# Minibinder design against CheY

The target was the bacterial chemotaxis response regulator CheY.

Target sequence: MRVLLVDDNEELREFLALCLSEASIEVVESADAVGALQRAEGEKFDAYVIDSVLENGDGLSLVSELRNLKNGRAVPILLMSSISTSLARRMAQTAGCTEFLVKPFGQMQFLEQVKALEKRR

Starting binder sequence: QKRPTLKDLFLEVRANPDLTKEDVEKAFEDFAKKHMSNSAKSQEALSYQLNYALSVAEEREAQ

A model of the two together, with the target as the first chain:
């Protein structure tokens, strides 16, 4: 399983990447939407894991752009968000997210949710 | 010179079976005071790694 992980919080992103790699999930990290799109255009991933808030962009805008890519059209997307309102969930679904993970979350919940994305292809 | 990182602390703490929950809390608290800012991003990263390290220590103490 190969995952693109997008989060501008370097220390948290590195920890989440460690969690994934220890579960034998190959992870490619990106700090921003531009880098994420470049990687997704040039490579195939089994899932995208995206933070809803990015420094130079909005995570849902990134989701929408990934859905416009040939390689990203059907790839499962997990959105990580500290906001869990019905509106936020509907906006995520409309943008093309597959699953929604509410912050804060535990390491086991994170891994279970990411592994579940593979079954959504 | 490479500065110590939060990830380095987490790995060191997780690898030590003799640490209690209190030892883990102190280690992360001391690291945060010495090396980390009070920014929302830094506090978020600290919280995730501390909580995981605490869960490992709790399992060891329960045995």

All structures and outcomes described here were predicted by computation, and none was measured in an experiment.

1. The first mutant combined K to A at position 41, S to K at position 42 and A to Y at position 45, and it underperformed the starting design in silico. In the binder's third helix, K41 had formed a salt bridge with target D8, A45 had rested against target E11 and L12, and S42 had grazed target E11. The mutant could not be placed reliably, so the lost salt bridge and crowding by tyrosine were only possible causes.

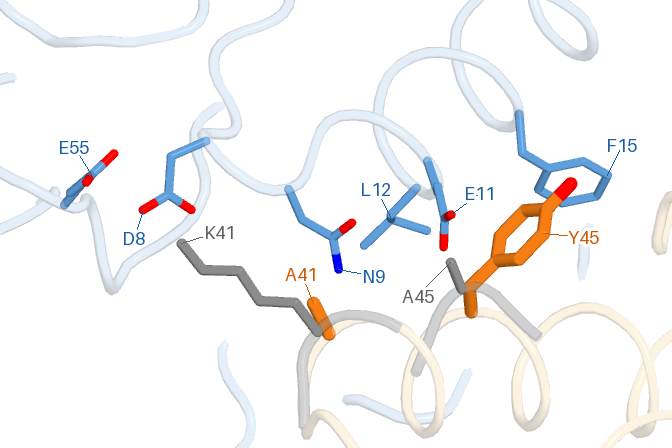
A to Y at position 45 and K to A at position 41 near target D8, N9, E11 and L12, with old side chains gray, new ones orange and target residues blue. Each close-up shows one of several predicted models, with close polar atoms joined by dashes; only those that persist from model to model count as bonds in the text.

2. Y to I at position 52, further along the third helix, was predicted to be harmful. The tyrosine had lain against target F15 and Q107. No dependable binding mode emerged with isoleucine, whose shorter, branched side chain may have covered too little of that surface.

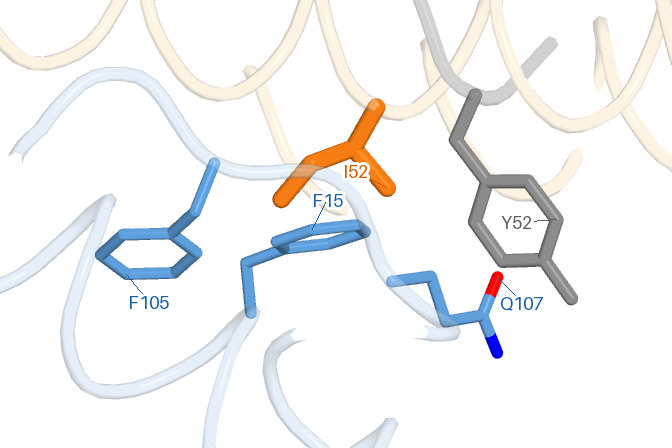
Y to I at position 52, beside target F15, F105 and Q107.

3. L to Y at position 6, E to Q at position 44 and Y to F at position 52 together had a negative predicted effect, so the starting design stayed. Binder E44 had paired with target K103, a salt bridge that neutral glutamine cannot make. Position 52 lost its hydroxyl, and position 6, marginally in contact with target E11, gained bulk. The resulting complex was uncertain, and no one mutation could be blamed.

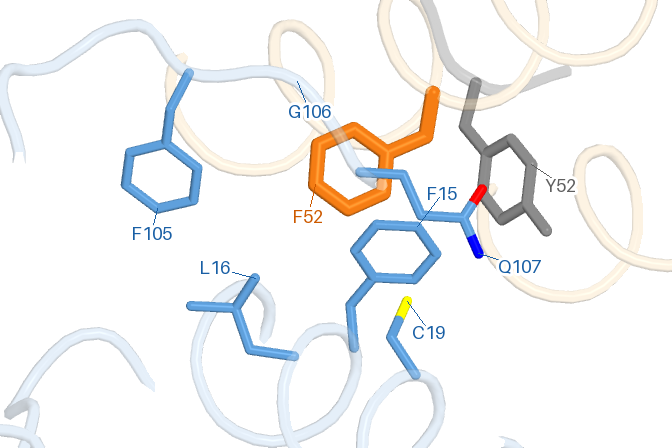
Y to F at position 52, near target F15, C19 and Q107.

4. Y to W at position 52 outperformed the starting design in silico and was carried forward. Tryptophan kept the contacts with target F15 and Q107, added L16, C19, F105, G106 and F110, and hydrogen-bonded to the F105 backbone. Its larger ring system probably filled this mostly hydrophobic pocket better while supplying an NH donor. Elsewhere, binder L11 replaced binder F10 against target L18.

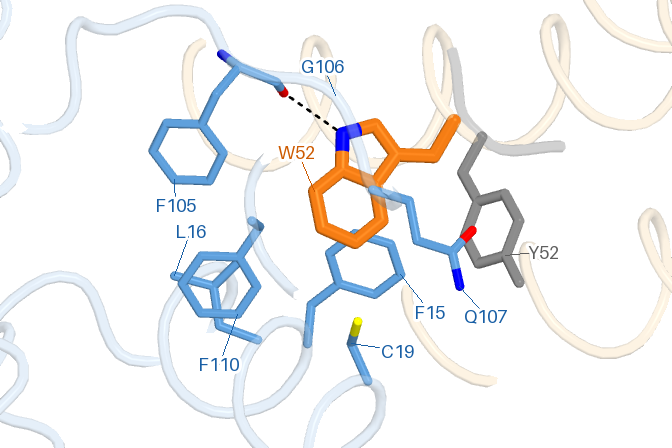
Y to W at position 52, among target F15, L16, C19, F105 and F110.

5. L to V at position 11 with W to F at position 52 underperformed the best design so far in silico. Phenylalanine stayed in the pocket but lost target L16, F110 and the hydrogen bond to the F105 backbone. In the first helix, the shorter valine scarcely reached target L18. Either loss could have contributed.

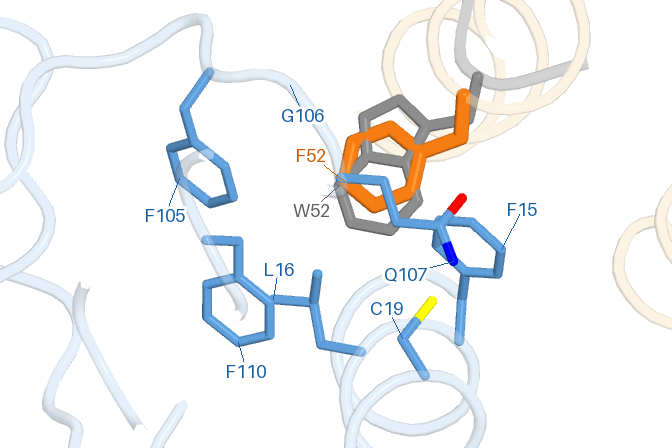
W to F at position 52, among target F15, L16, F105 and F110.

6. For L to A at position 11, M to I at position 36 and E to K at position 44, the predicted effect was strongly negative. Binder L11 had leaned on target L18, loop residue M36 had brushed target E11, and E44 had bonded to target N9 and K103. The mutant's placement was unreliable, but a lysine facing target K103 would plausibly turn attraction into repulsion, and alanine offers less hydrophobic surface than leucine.

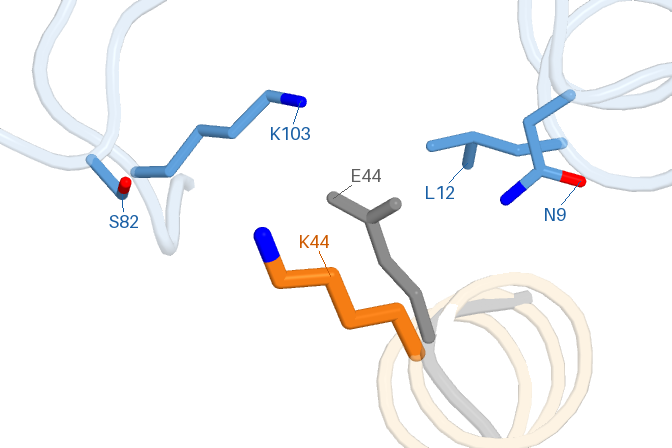
E to K at position 44, overlaid on the earlier design's pose, near target N9, L12, S82 and K103.

7. K to Y at position 7 and F to I at position 10 were jointly predicted to be very harmful. These first-helix residues had contacted target L18 and F15, respectively. With no trustworthy structure for the mutant, the loss of the flexible, charged lysine could not be weighed against the loss of the phenylalanine ring.

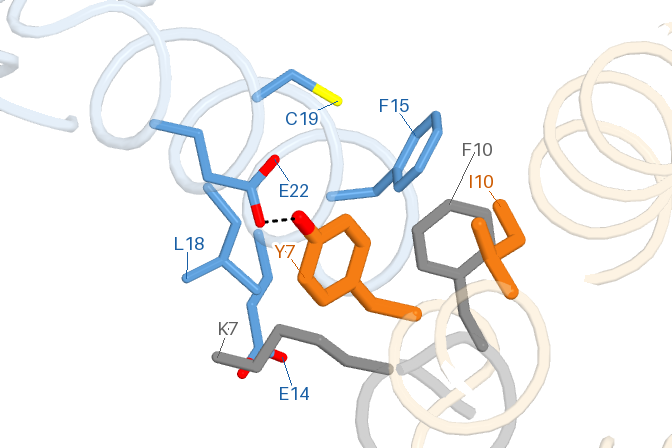
K to Y at position 7 and F to I at position 10, near target E14, F15 and L18.

8. Q to V at position 49 was predicted to be helpful and was kept. Both side chains reached from the third helix to target F15, so the contacts alone did not explain the gain. A compact, nonpolar valine may have suited the aromatic ring better than a flexible, polar glutamine.

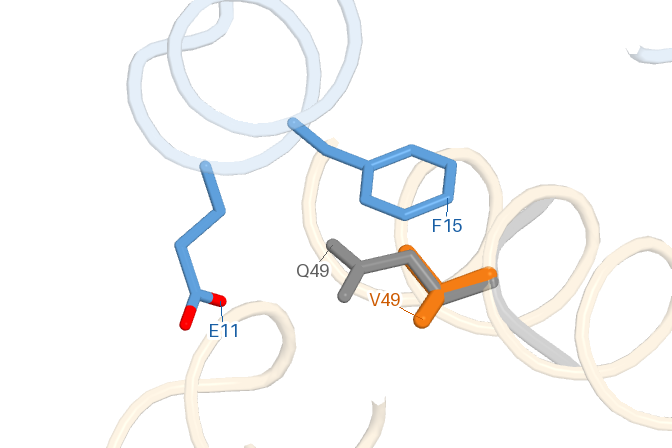
Q to V at position 49, beside target E11 and F15.

9. A mutant with D to S at position 18, S to E at position 47 and Y to I at position 48 outperformed the best design so far in silico, and all three mutations were retained. In the third helix, E47 gained a contact with target P104, while I48 held the tyrosine's contacts with target L12, P104 and F105. Loop position 18 made no lasting contact either way. Binder K41 gained a salt bridge to target D51 and a hydrogen bond to the target V53 backbone. These gains may have outweighed some lost packing and the approach of binder E44 to the like-charged D51.

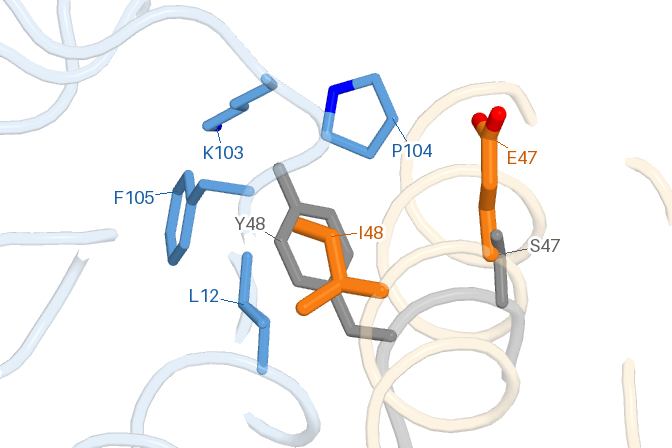
Y to I at position 48 and S to E at position 47, near target L12, K103, P104 and F105.

10. M to N at position 36 plus V to Y at position 49 had a strongly negative predicted effect. Y49 still met target F15 and added a hydrogen bond to the target E11 backbone, while position 36 lost its faint contact with E11. However, binder L11 left target L18, and binder K41 lost target D51 and V53. The bulky tyrosine may have shifted the binder, gaining a local bond at the cost of distant ones.

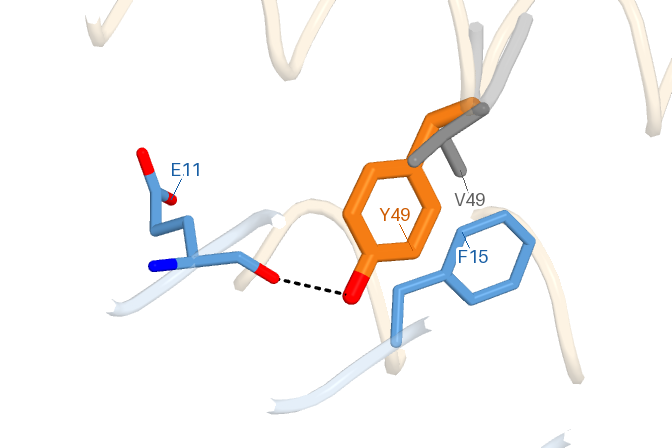
V to Y at position 49, beside target E11 and F15.

11. L to Y at position 6, this time alone, was predicted to be harmful. Tyrosine still touched target E11, but the backbone hydrogen bond to that residue disappeared. Although binder T5 and K7 gained packing, K41 again lost target D51 and V53, and binder E44 drew near the acidic target D7. Extra bulk in the first helix seemed to have unsettled the third helix's polar contacts.

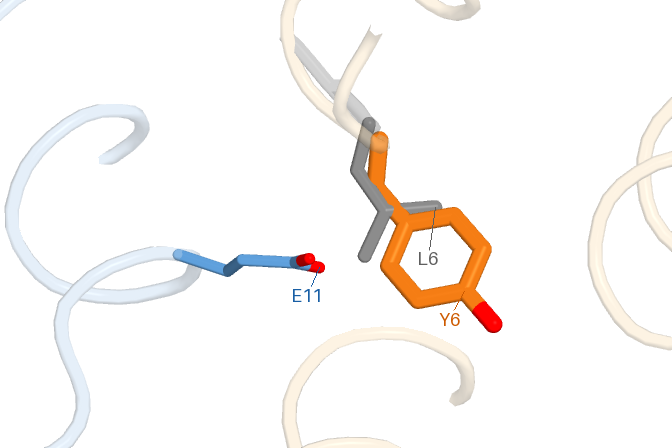
L to Y at position 6, beside target E11.

12. The combination of L to V at position 11, F to D at position 31 and I to L at position 48 underperformed in silico. Valine again hardly reached target L18, and L48 traded target P104 for F15. In the second helix, F31 had only skimmed target E11 and aspartate made no stable contact, so any cost there may have come from disturbing the binder's own packing.

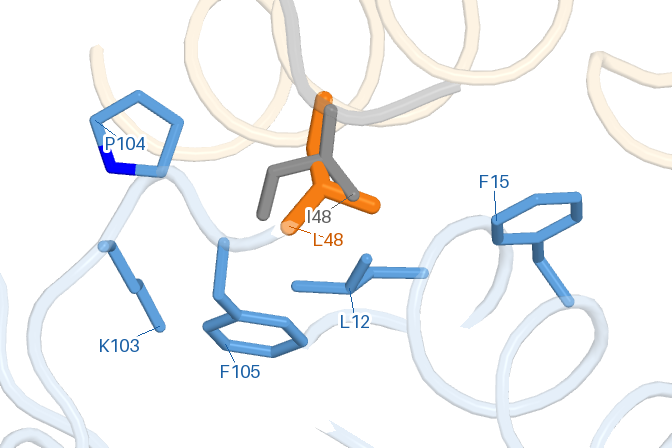
I to L at position 48, near target L12, F15, P104 and F105.

13. R to N at position 60 was predicted to be harmless, but brought no clear gain and was not kept. Neither residue, late in the third helix, engaged the target consistently, which probably explained the indifference.

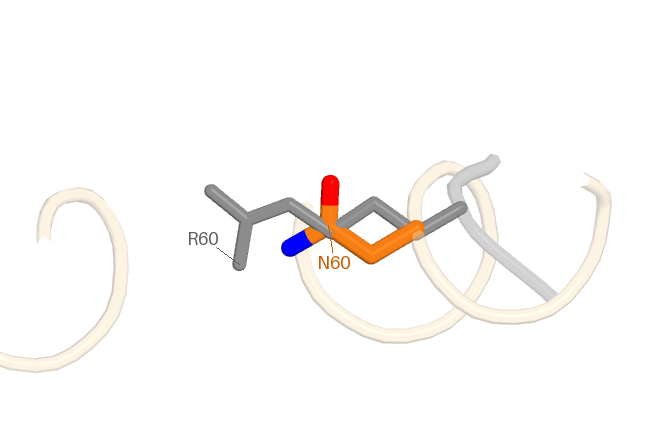
R to N at position 60, with no target residue near enough to draw.

14. For S to N at position 42, the predicted effect was positive, and this mutant became the best design so far. Serine had made no lasting contact, whereas the longer asparagine hydrogen-bonded to target N9. Binder K41 gave up its backbone hydrogen bond to N9 but gained a salt bridge with target D7. Binder E44 bonded to target S82 and no longer sat close to target D51. The amide apparently helped its neighbours fit this polar patch.

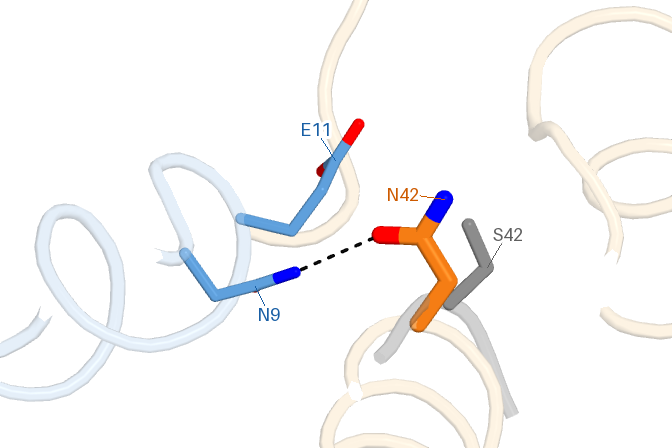
S to N at position 42, beside target N9 and E11.

15. N to D at position 16 had an essentially neutral predicted effect and was not adopted. This binder loop position had no persistent target partner with or without the added charge.

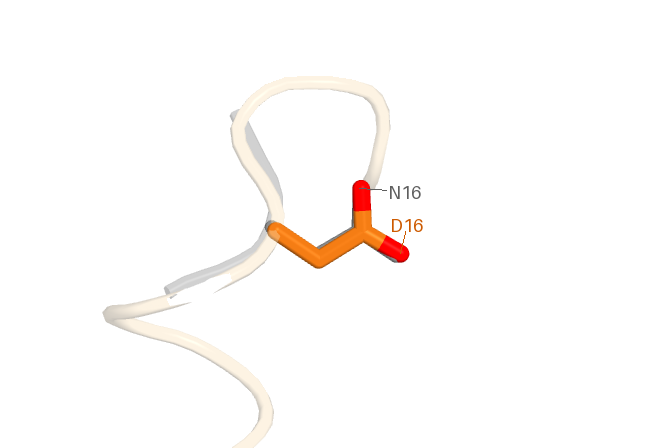
N to D at position 16, with no target residue near enough to draw.

16. E to K at position 29 and A to R at position 40 were together predicted to be helpful, and both were kept. Position 29, in the second helix, remained without a stable contact, and R40, in the third, only grazed target S82. Binder T5 gained packing against target E14. Direct contacts explained little, but both mutations made the binder more positive, which may have suited the acidic target surface.

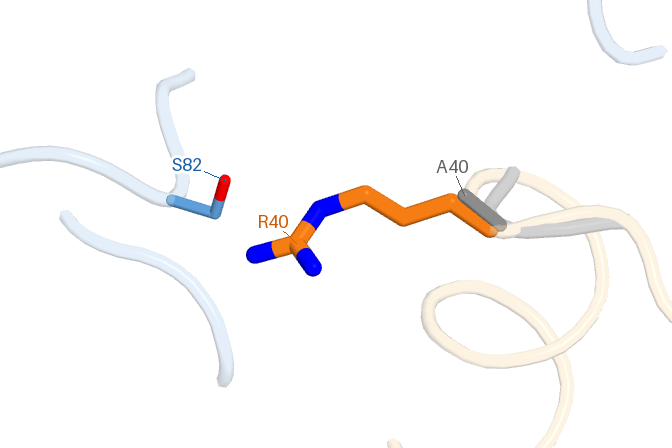
A to R at position 40, near target S82.

The last mutant was the best design overall. It far outperformed the starting design in silico, and its interface was predicted with confidence.

Final binder sequence: QKRPTLKDLFLEVRANPSLTKEDVEKAFKDFAKKHMSNSRKNQEALEIVLNWALSVAEEREAQ

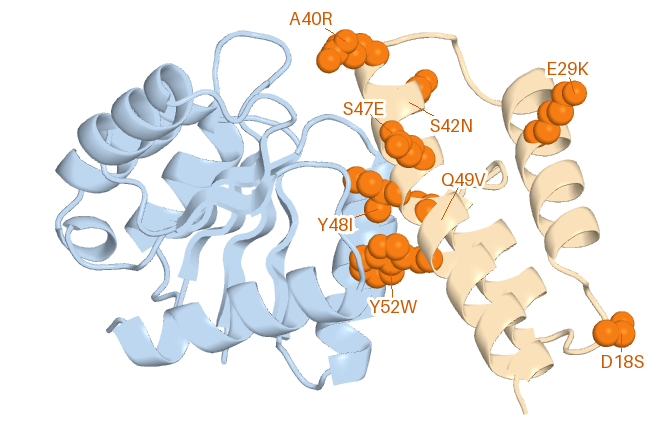
The whole final complex, with the target pale blue, the binder pale orange and side chains that differ from the start as orange spheres.

The predictions favored a third helix that laid nonpolar side chains on the target's hydrophobic patch. Tryptophan did best of the residues tried at position 52, reaching target F15, L16, C19 and F110 while bonding to the F105 backbone. Position 49 favored compact valine against target F15. Isoleucine at position 48 and alanine at position 45 covered target L12, although neither position was tested alone. From the first helix, K7, F10 and L11 covered target F15 and L18.

Around this patch, the predictions favored complementary charges and hydrogen bonds. Binder K41 met target D7, D8 and D51, binder N42 met target N9, and binder E44 met target K103 and S82. Binder R3, K7 and R14 paired with the target's glutamates E10, E11, E14 and E22.

Single mutations argued against isoleucine at position 52 and tyrosine at position 6. Combined mutations suggested, less certainly, avoiding tyrosine at positions 45 and 49, shorter side chains at position 11, joint replacement of K7 and F10, and loss or reversal of the charges at positions 41 and 44.